Designing a minibinder for a Xanthomonas phage-related baseplate assembly protein

A binder at this site has to satisfy the backbone hydrogen-bonding groups of an exposed strand edge, cover the nonpolar side chains beside it, and accommodate nearby charges of both signs. The target is a phage-related baseplate assembly protein from Xanthomonas, possibly a single domain of it.

Target sequence: MLVTVQSRKGDGTAPQELLDEVAAVLTDADVRPLTDEVAVQSAQIVPYAIRGRVYTYAGPDSAVVMREALRSLQAYLDEAHRIGRDVPESAIKAKLFADGVQRVELESPAVDIRISRTQAAYCTAIDIVHAGIDE

Starting binder, 63 residues: WFRVLIEYKAGNIEARMLVDYDKDGMKIEGVEFLNVKDEKEEERLYKYFLKIAKKLYKALRKR

Predicted starting complex, target first:
């Protein structure tokens, strides 16, 4: 039996103290596993950074548009910080397309963040700039 | 506040349960059985995983 633990704090790495508590529960006589072997591990964290540019339509409220784009992206990144959840490049772009966004140019990640069953992706930095107004 | 993936493998039999824990309690996010011989054995494995998940919740919720 293999148990993989993701913390919801920090980058998602489960501290050894938490792993030890999980292991103690699993070796209790009340819950003894059907198999001879029990292992407990932290989820492996796959870090990535987001870099890119957003262009807005002409208008007086481009700051509001940019704020909403970043809010939408952050909400998605929080949901994507989960064991076994890929982070497609296209999903990042889609979340940046708030109402009033004309174009998104995403420099990083350049490819999908592919995640195994025991891994979780963690975004370490967001560097999205308002590159201008376009037609 | 954490997620746990419980995996069991014996020969070609595989079983998995993904469980979320938060302030509202325990939530089973997914269950998968592969090559389990019948529904009775699937139910036995599910109950066993559920027992583990509940025990973990009780032990760790005060963190």
């Amino acid at each position: 039996m293999l148990v993989t633990v993701q913390s919801r704090k920090g980058d998602g790495t489960a501290p050894q103290e938490l792993l030890d508590e999980v292991a103690a529960v699993l070796t209790d006589a009340d819950v003894r596993p059907l198999t001879d072997e029990v292992a407990v591990q932290s989820a492996q964290i796959v870090p990535y950074a987001i870099r890119g540019r957003v262009y807005t339509y002409a208008g007086p409220d481009s700051a509001v548009v940019m704020r909403e784009a970043l809010r939408s992206l952050q909400a998605y990144l929080d949901e994507a910080h989960r064991i076994g959840r890929d982070v497609p490049e296209s999903a990042i772009k889609a979340k940046l397309f708030a109402d009033g966004v004309q174009r998104v140019e995403l420099e990083s990640p350049a490819v999908d963040i592919r995640i195994s069953r025991t891994q979780a992706a963690y975004c370490t930095a967001i560097d999205i700039v308002h590159a201008g107004i376009d037609e | 506040w954490f997620r746990v993936l419980i995996e069991y493998k014996a020969g070609n039999i595989e079983a998995r349960m993904l469980v979320d824990y938060d302030k509202d309690g325990m939530k089973i996010e997914g269950v998968e059985f592969l090559n389990v011989k019948d529904e009775k054995e699937e139910e036995r494995l599910y109950k066993y995983f559920l027992k583990i998940a509940k025990k973990l919740y009780k032990a760790l919720r005060k963190r």

All structures and effects on binding described here come from computation, not from experiment.

In the starting model, the binder's first strand pairs with the target, its positions 1, 3, 5 and 7 making backbone hydrogen bonds to target R8, Q6, T4 and L2. The binder's helix lies against target E21, V22 and V25 and the loop from D30 to L34. Each mutant is made from, and compared with, the current lead, meaning the best binder so far.

1. What follows from changing K to R at position 55, in the binder's helix? The ranking stays about the same, and the starting design remains the current lead. Lysine rests against target V25 and V31 and forms a salt bridge with D30. Arginine carries the same charge but keeps only the V31 contact, which suggests that this salt bridge is dispensable.

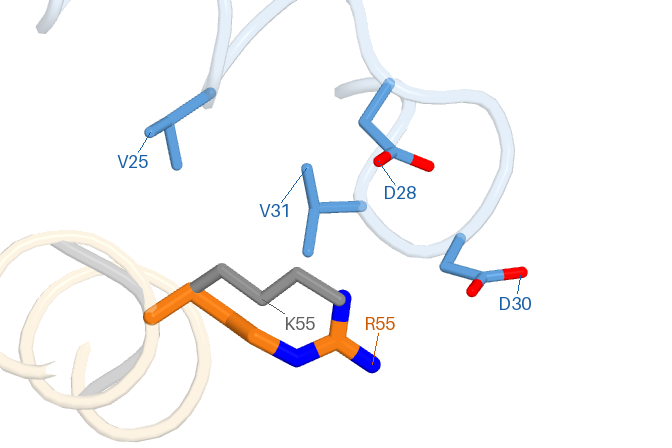
K to R at position 55, with the old side chain in gray, the new one in orange, and target V25, D28, D30 and V31 in blue. The close-ups each come from a single predicted structure, whose polar contacts are dashed; the text goes by what most predictions agree on, which may be fewer bonds.

2. How does I to Q at position 6, in the first strand, affect the design? This mutant ranks about level with the current lead and is set aside. Both side chains lie against target M1, presumably because glutamine's methylene groups can stand in for part of isoleucine. Nearby contacts shift: binder F49 meets target M1, for example, while binder Y8 leaves target T35.

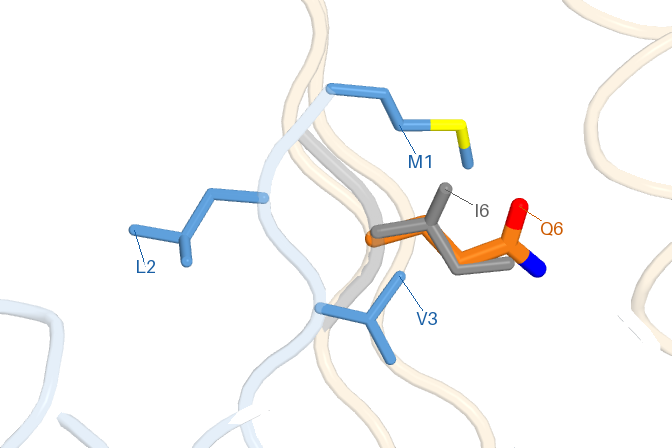
I to Q at position 6, beside target M1, L2 and V3.

3. What does A to V at position 59, late in the helix, do? The modelled interface improves, and the mutant becomes the current lead. Alanine only grazes target V25, whereas valine sits against both V25 and E21, so the larger nonpolar group probably fills space between the two helices. Binder F2 and I52 also gain contact with target S7 and L26, respectively, while binder L60 and R63 stop packing against E21.

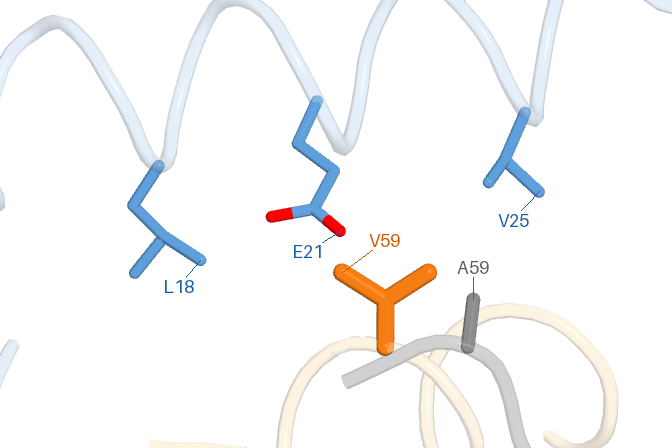
A to V at position 59, with target L18, E21 and V25.

4. Does I to V at position 13, in the second strand, matter? The ranking hardly moves, and the change is not kept. Neither residue makes lasting contact with the target, so trimming a carbon here would be expected to have little effect on the interface.

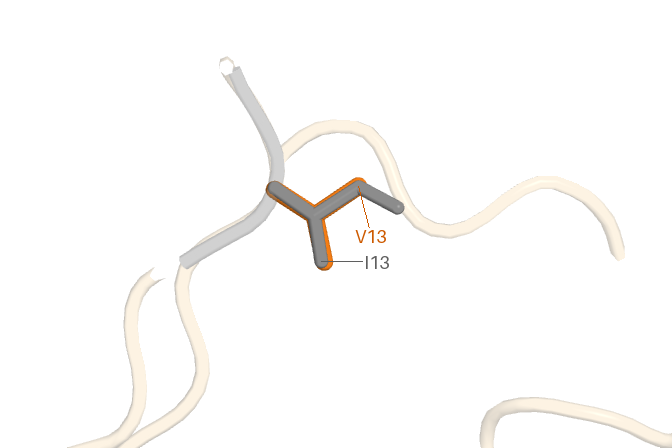
I to V at position 13, with no target residue near enough to be drawn.

5. What happens when E to Y at position 7, D to E at position 20 and Y to K at position 48 are combined? The modelled interface deteriorates, and the current lead stands. In the first strand, Y7 keeps the backbone bond to target L2 and adds packing there. In the second, D20 has salt bridges to target R8 and R82, but E20 only brushes R82. In the helix, Y48 contacts target M1, V31, P33 and L34 and hydrogen-bonds to the V31 backbone, while K48 scarcely reaches P33 and L34. Lost charge pairing or lost nonpolar cover could be responsible, but the changes cannot be judged separately.

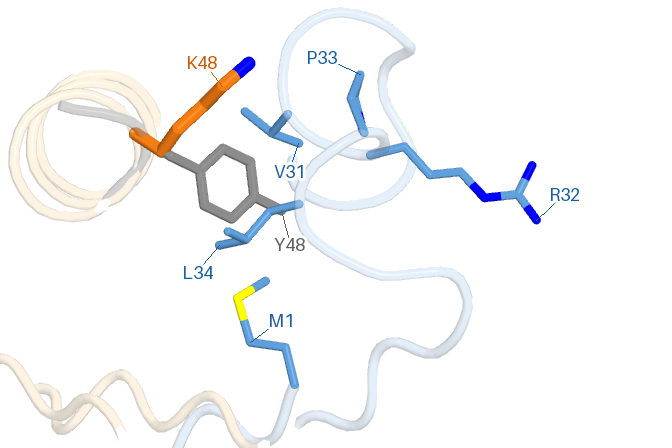
Y to K at position 48, with target M1, V31, R32, P33 and L34.

6. Where does I to V at position 6 leave the design? It ranks much as before, so isoleucine stays. Valine, which suits a strand, retains the contact with target M1 and adds V3. Losses elsewhere, including the salt bridge from binder D20 to target R8 and the contact of binder L56 with target V25, may offset that addition.

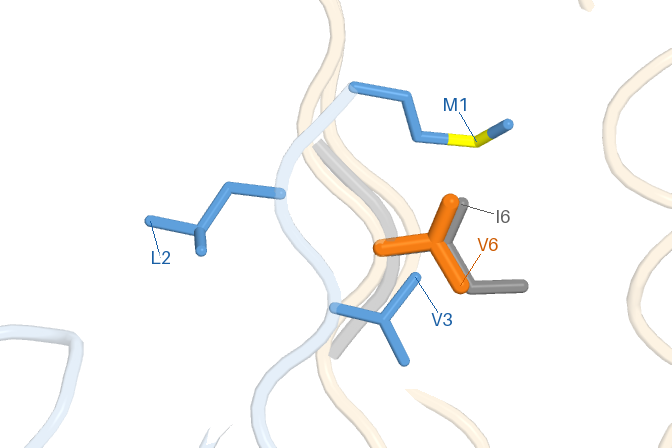
I to V at position 6, next to target M1, L2 and V3.

7. How does the helix respond to Y to M at position 48? The mutant ranks neither better nor worse to any clear degree and is not carried forward. Of tyrosine's partners, methionine keeps only target L34, and the hydrogen bond to the target V31 backbone is gone. The tyrosine apparently contributes less than its broad footprint suggests.

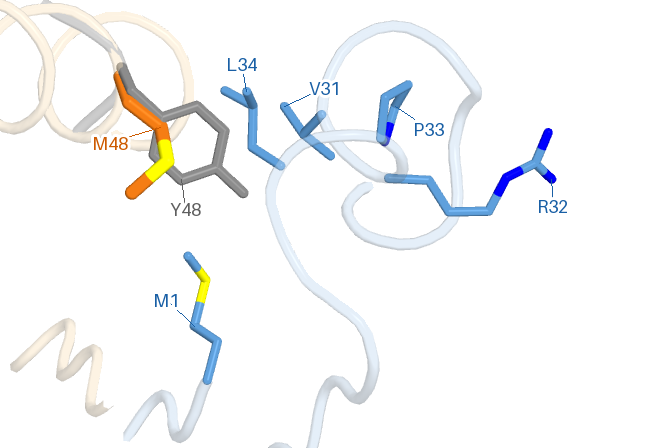
Y to M at position 48, near target M1 and the loop from V31 to L34.

8. What comes of R to K at position 16, L to F at position 56 and R to V at position 63 together? This mutant ranks far worse and is dropped. In the second strand, K16 loses arginine's packing against target R117 yet stays near that like charge. In the helix, F56 keeps leucine's contacts with target V22, V25 and L26 and also reaches V3. At the binder's end, V63 still touches target L18 and gains a backbone hydrogen bond to K9, but gives up the salt bridge to E21. The ring may crowd the helices, or the charge balance may suffer, though no single change can be blamed.

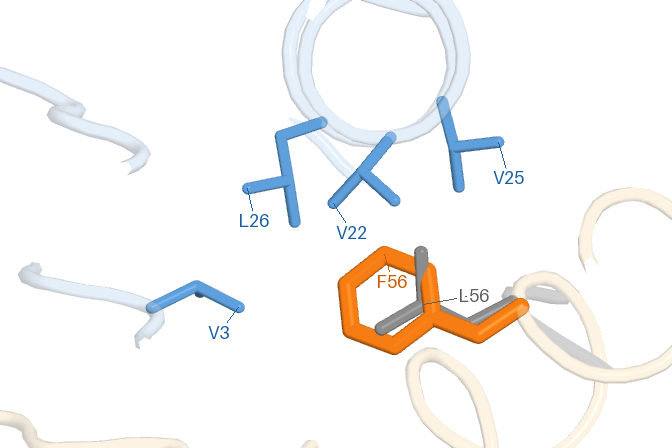
L to F at position 56, among target V3, V22, V25 and L26.

9. What is the effect of W to M at position 1, the binder's first residue? The mutant ranks better and takes over as the current lead. Either residue makes the same backbone hydrogen bond with target R8, and the only contact difference is that binder I52 leaves target L26. The contacts do not explain this gain.

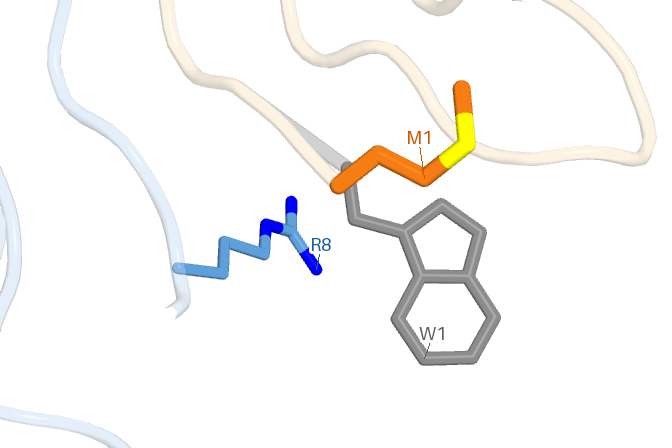
W to M at binder position 1, beside target R8.

10. In this new background, how does Y to M at position 48 fare? The ranking is essentially unchanged, and tyrosine is retained. Methionine lies against target V31 and L34 but lacks the contacts with target M1 and P33 and the hydrogen bond to V31. Binder I52 now touches V31 too, so neighbouring side chains may share the job of covering this loop.

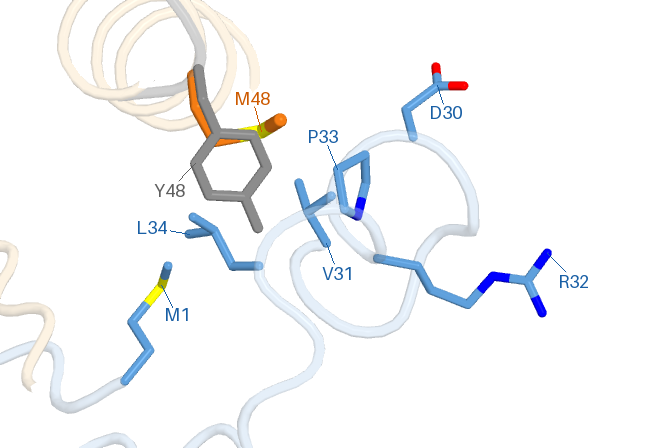
Y to M at position 48, with target M1 and residues D30 to L34.

11. What results from combining R to F at position 3, I to Q at position 6 and R to Q at position 63? The modelled interface improves, and all three changes enter the current lead. In the first strand, binder R3 touches target R82 and holds a positive charge near both R8 and R82. F3 preserves the backbone bond to target Q6 and nestles against target Q6, R8, R82 and I83, plausibly replacing repulsion with aromatic packing. Binder Q6 contacts target M1 as isoleucine does, and the terminal Q63 keeps target L18 but loses salt bridges to E17 and E21. Elsewhere, binder L18 meets target I83, and binder E32 replaces E7 as the salt-bridge partner of target R117. Position 3 offers an appealing explanation, since the position 6 change is neutral alone in an earlier background, but no mutant isolates it.

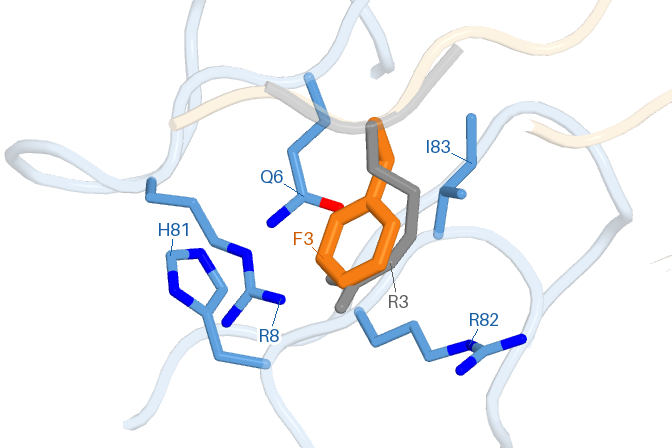
R to F at position 3, with target Q6, R8, H81, R82 and I83.

12. Does L to A at position 5, in the first strand, shift the ranking? Not appreciably, and the current lead keeps its leucine. The backbone bond to target T4 survives, while packing moves from target R117 to I83, which binder L18 no longer touches. The backbone seems to matter more here than the size of the side chain.

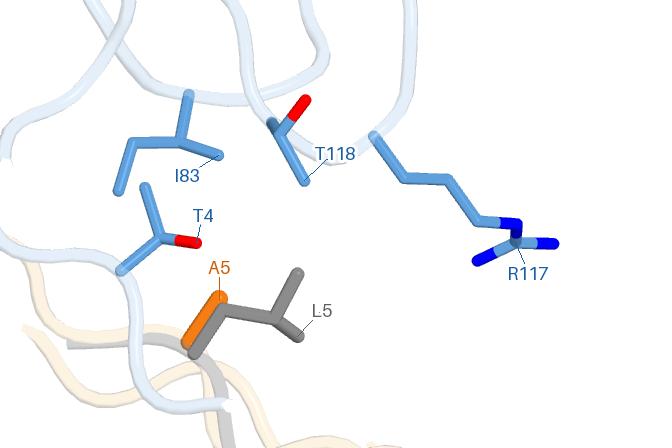
L to A at position 5, near target T4, I83, R117 and T118.

13. What about D to Q at position 20, in the second strand? The two designs rank about equally, so aspartate stays. Its salt bridge to target R8 gives way to a glancing contact from the neutral glutamine. That charge pair may be worth little overall, as is common when water competes for both partners.

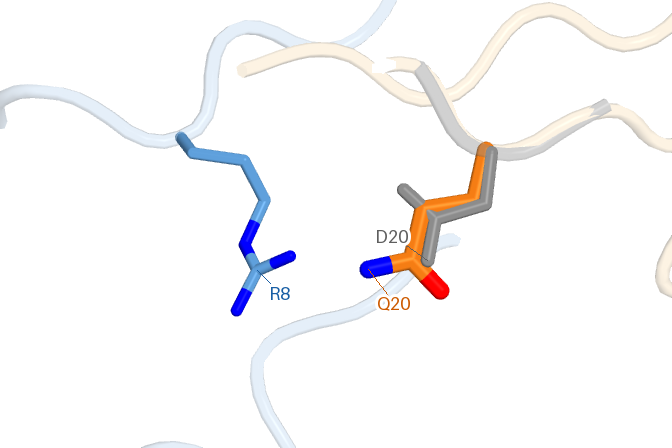
D to Q at position 20, beside target R8.

14. How does Y to M at position 48 compare when made in the current lead that now carries F3? The modelled interface holds steady, and the change is not adopted. Here tyrosine contacts target M1, V31 and R32 and hydrogen-bonds to the V31 backbone, whereas methionine rests only on P33. Its shifting partners from one background to another suggest a loop that accepts several packing arrangements.

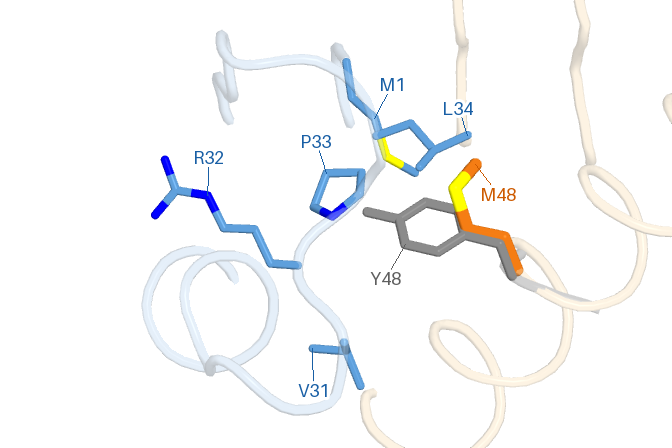
Y to M at position 48, alongside target M1, V31, R32, P33 and L34.

15. What does Y to L at position 48 bring? Little difference in rank emerges, leaving the current lead in place. Leucine settles against target V31 and L34, without tyrosine's hydrogen bond or its contacts with target M1 and R32. As with methionine, nonpolar bulk appears to suffice without a ring or hydroxyl.

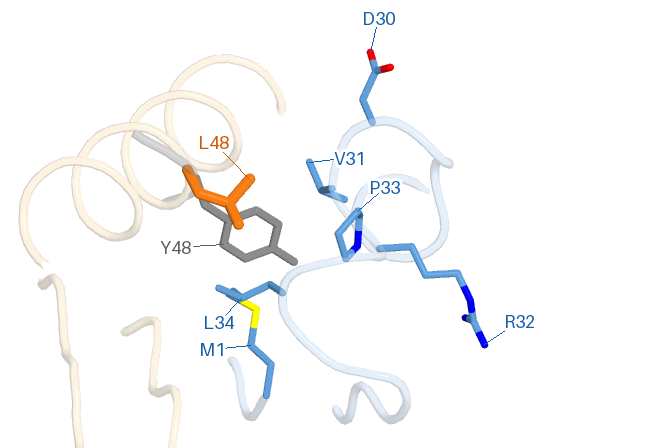
Y to L at position 48, with target M1 and the loop from D30 to L34.

16. How does K to N at position 51, in the helix, turn out? It roughly ties with the current lead, which is retained. Lysine hydrogen-bonds to the backbone of target D30 and leans on V31, while the shorter asparagine has no persistent target contact. Those lysine contacts therefore seem to add little.

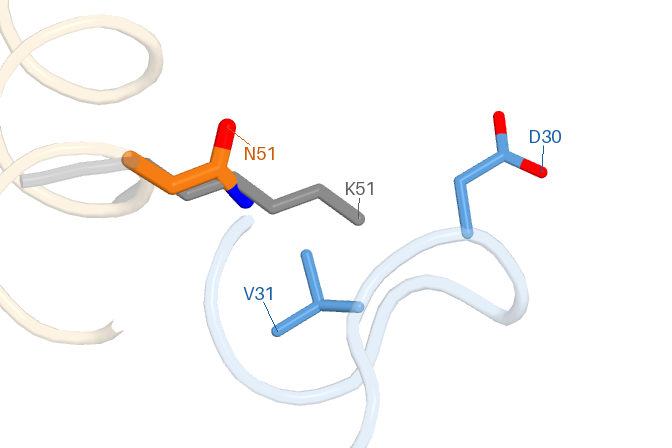
K to N at position 51, near target D30 and V31.

The best design overall is mutant 11. It carries W to M at position 1, R to F at position 3, I to Q at position 6, A to V at position 59 and R to Q at position 63. It ranks far better than the start, and its interface is predicted with confidence.

Final sequence: MFFVLQEYKAGNIEARMLVDYDKDGMKIEGVEFLNVKDEKEEERLYKYFLKIAKKLYKVLRKQ

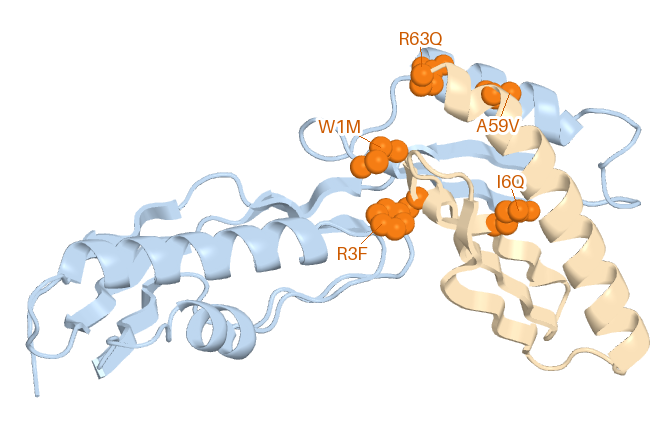
The whole final complex, with the target in pale blue, the binder in pale orange and the side chains that differ from the start as orange spheres.

For this target, the predictions favor a binder strand whose positions 1, 3, 5 and 7 pair with the target's backbone. Methionine is preferred to tryptophan at position 1, for reasons that remain unclear. At position 3, facing target R8, R82 and I83, the favored design has an uncharged aromatic residue, although the evidence comes from a combined change. Position 5 accepts leucine or alanine, and position 6 accepts isoleucine, valine or glutamine. Acidic residues at binder positions 20, 29 and 32 pair with target R8, R82 and R117, though position 20 does about as well with glutamine.

Along the binder's helix, the predictions favor nonpolar cover for the target's helix and adjoining loop, supplied by binder I52, L56, V59 and L60. Of these, valine in place of alanine at position 59 has direct support from a single change. Position 48 takes tyrosine, methionine or leucine, and the polar contacts of binder K51 and K55 appear optional. The combinations to avoid are Y7 with E20 and K48 and, above all, K16 with F56 and V63, bearing in mind that none of those binder residues is tested alone.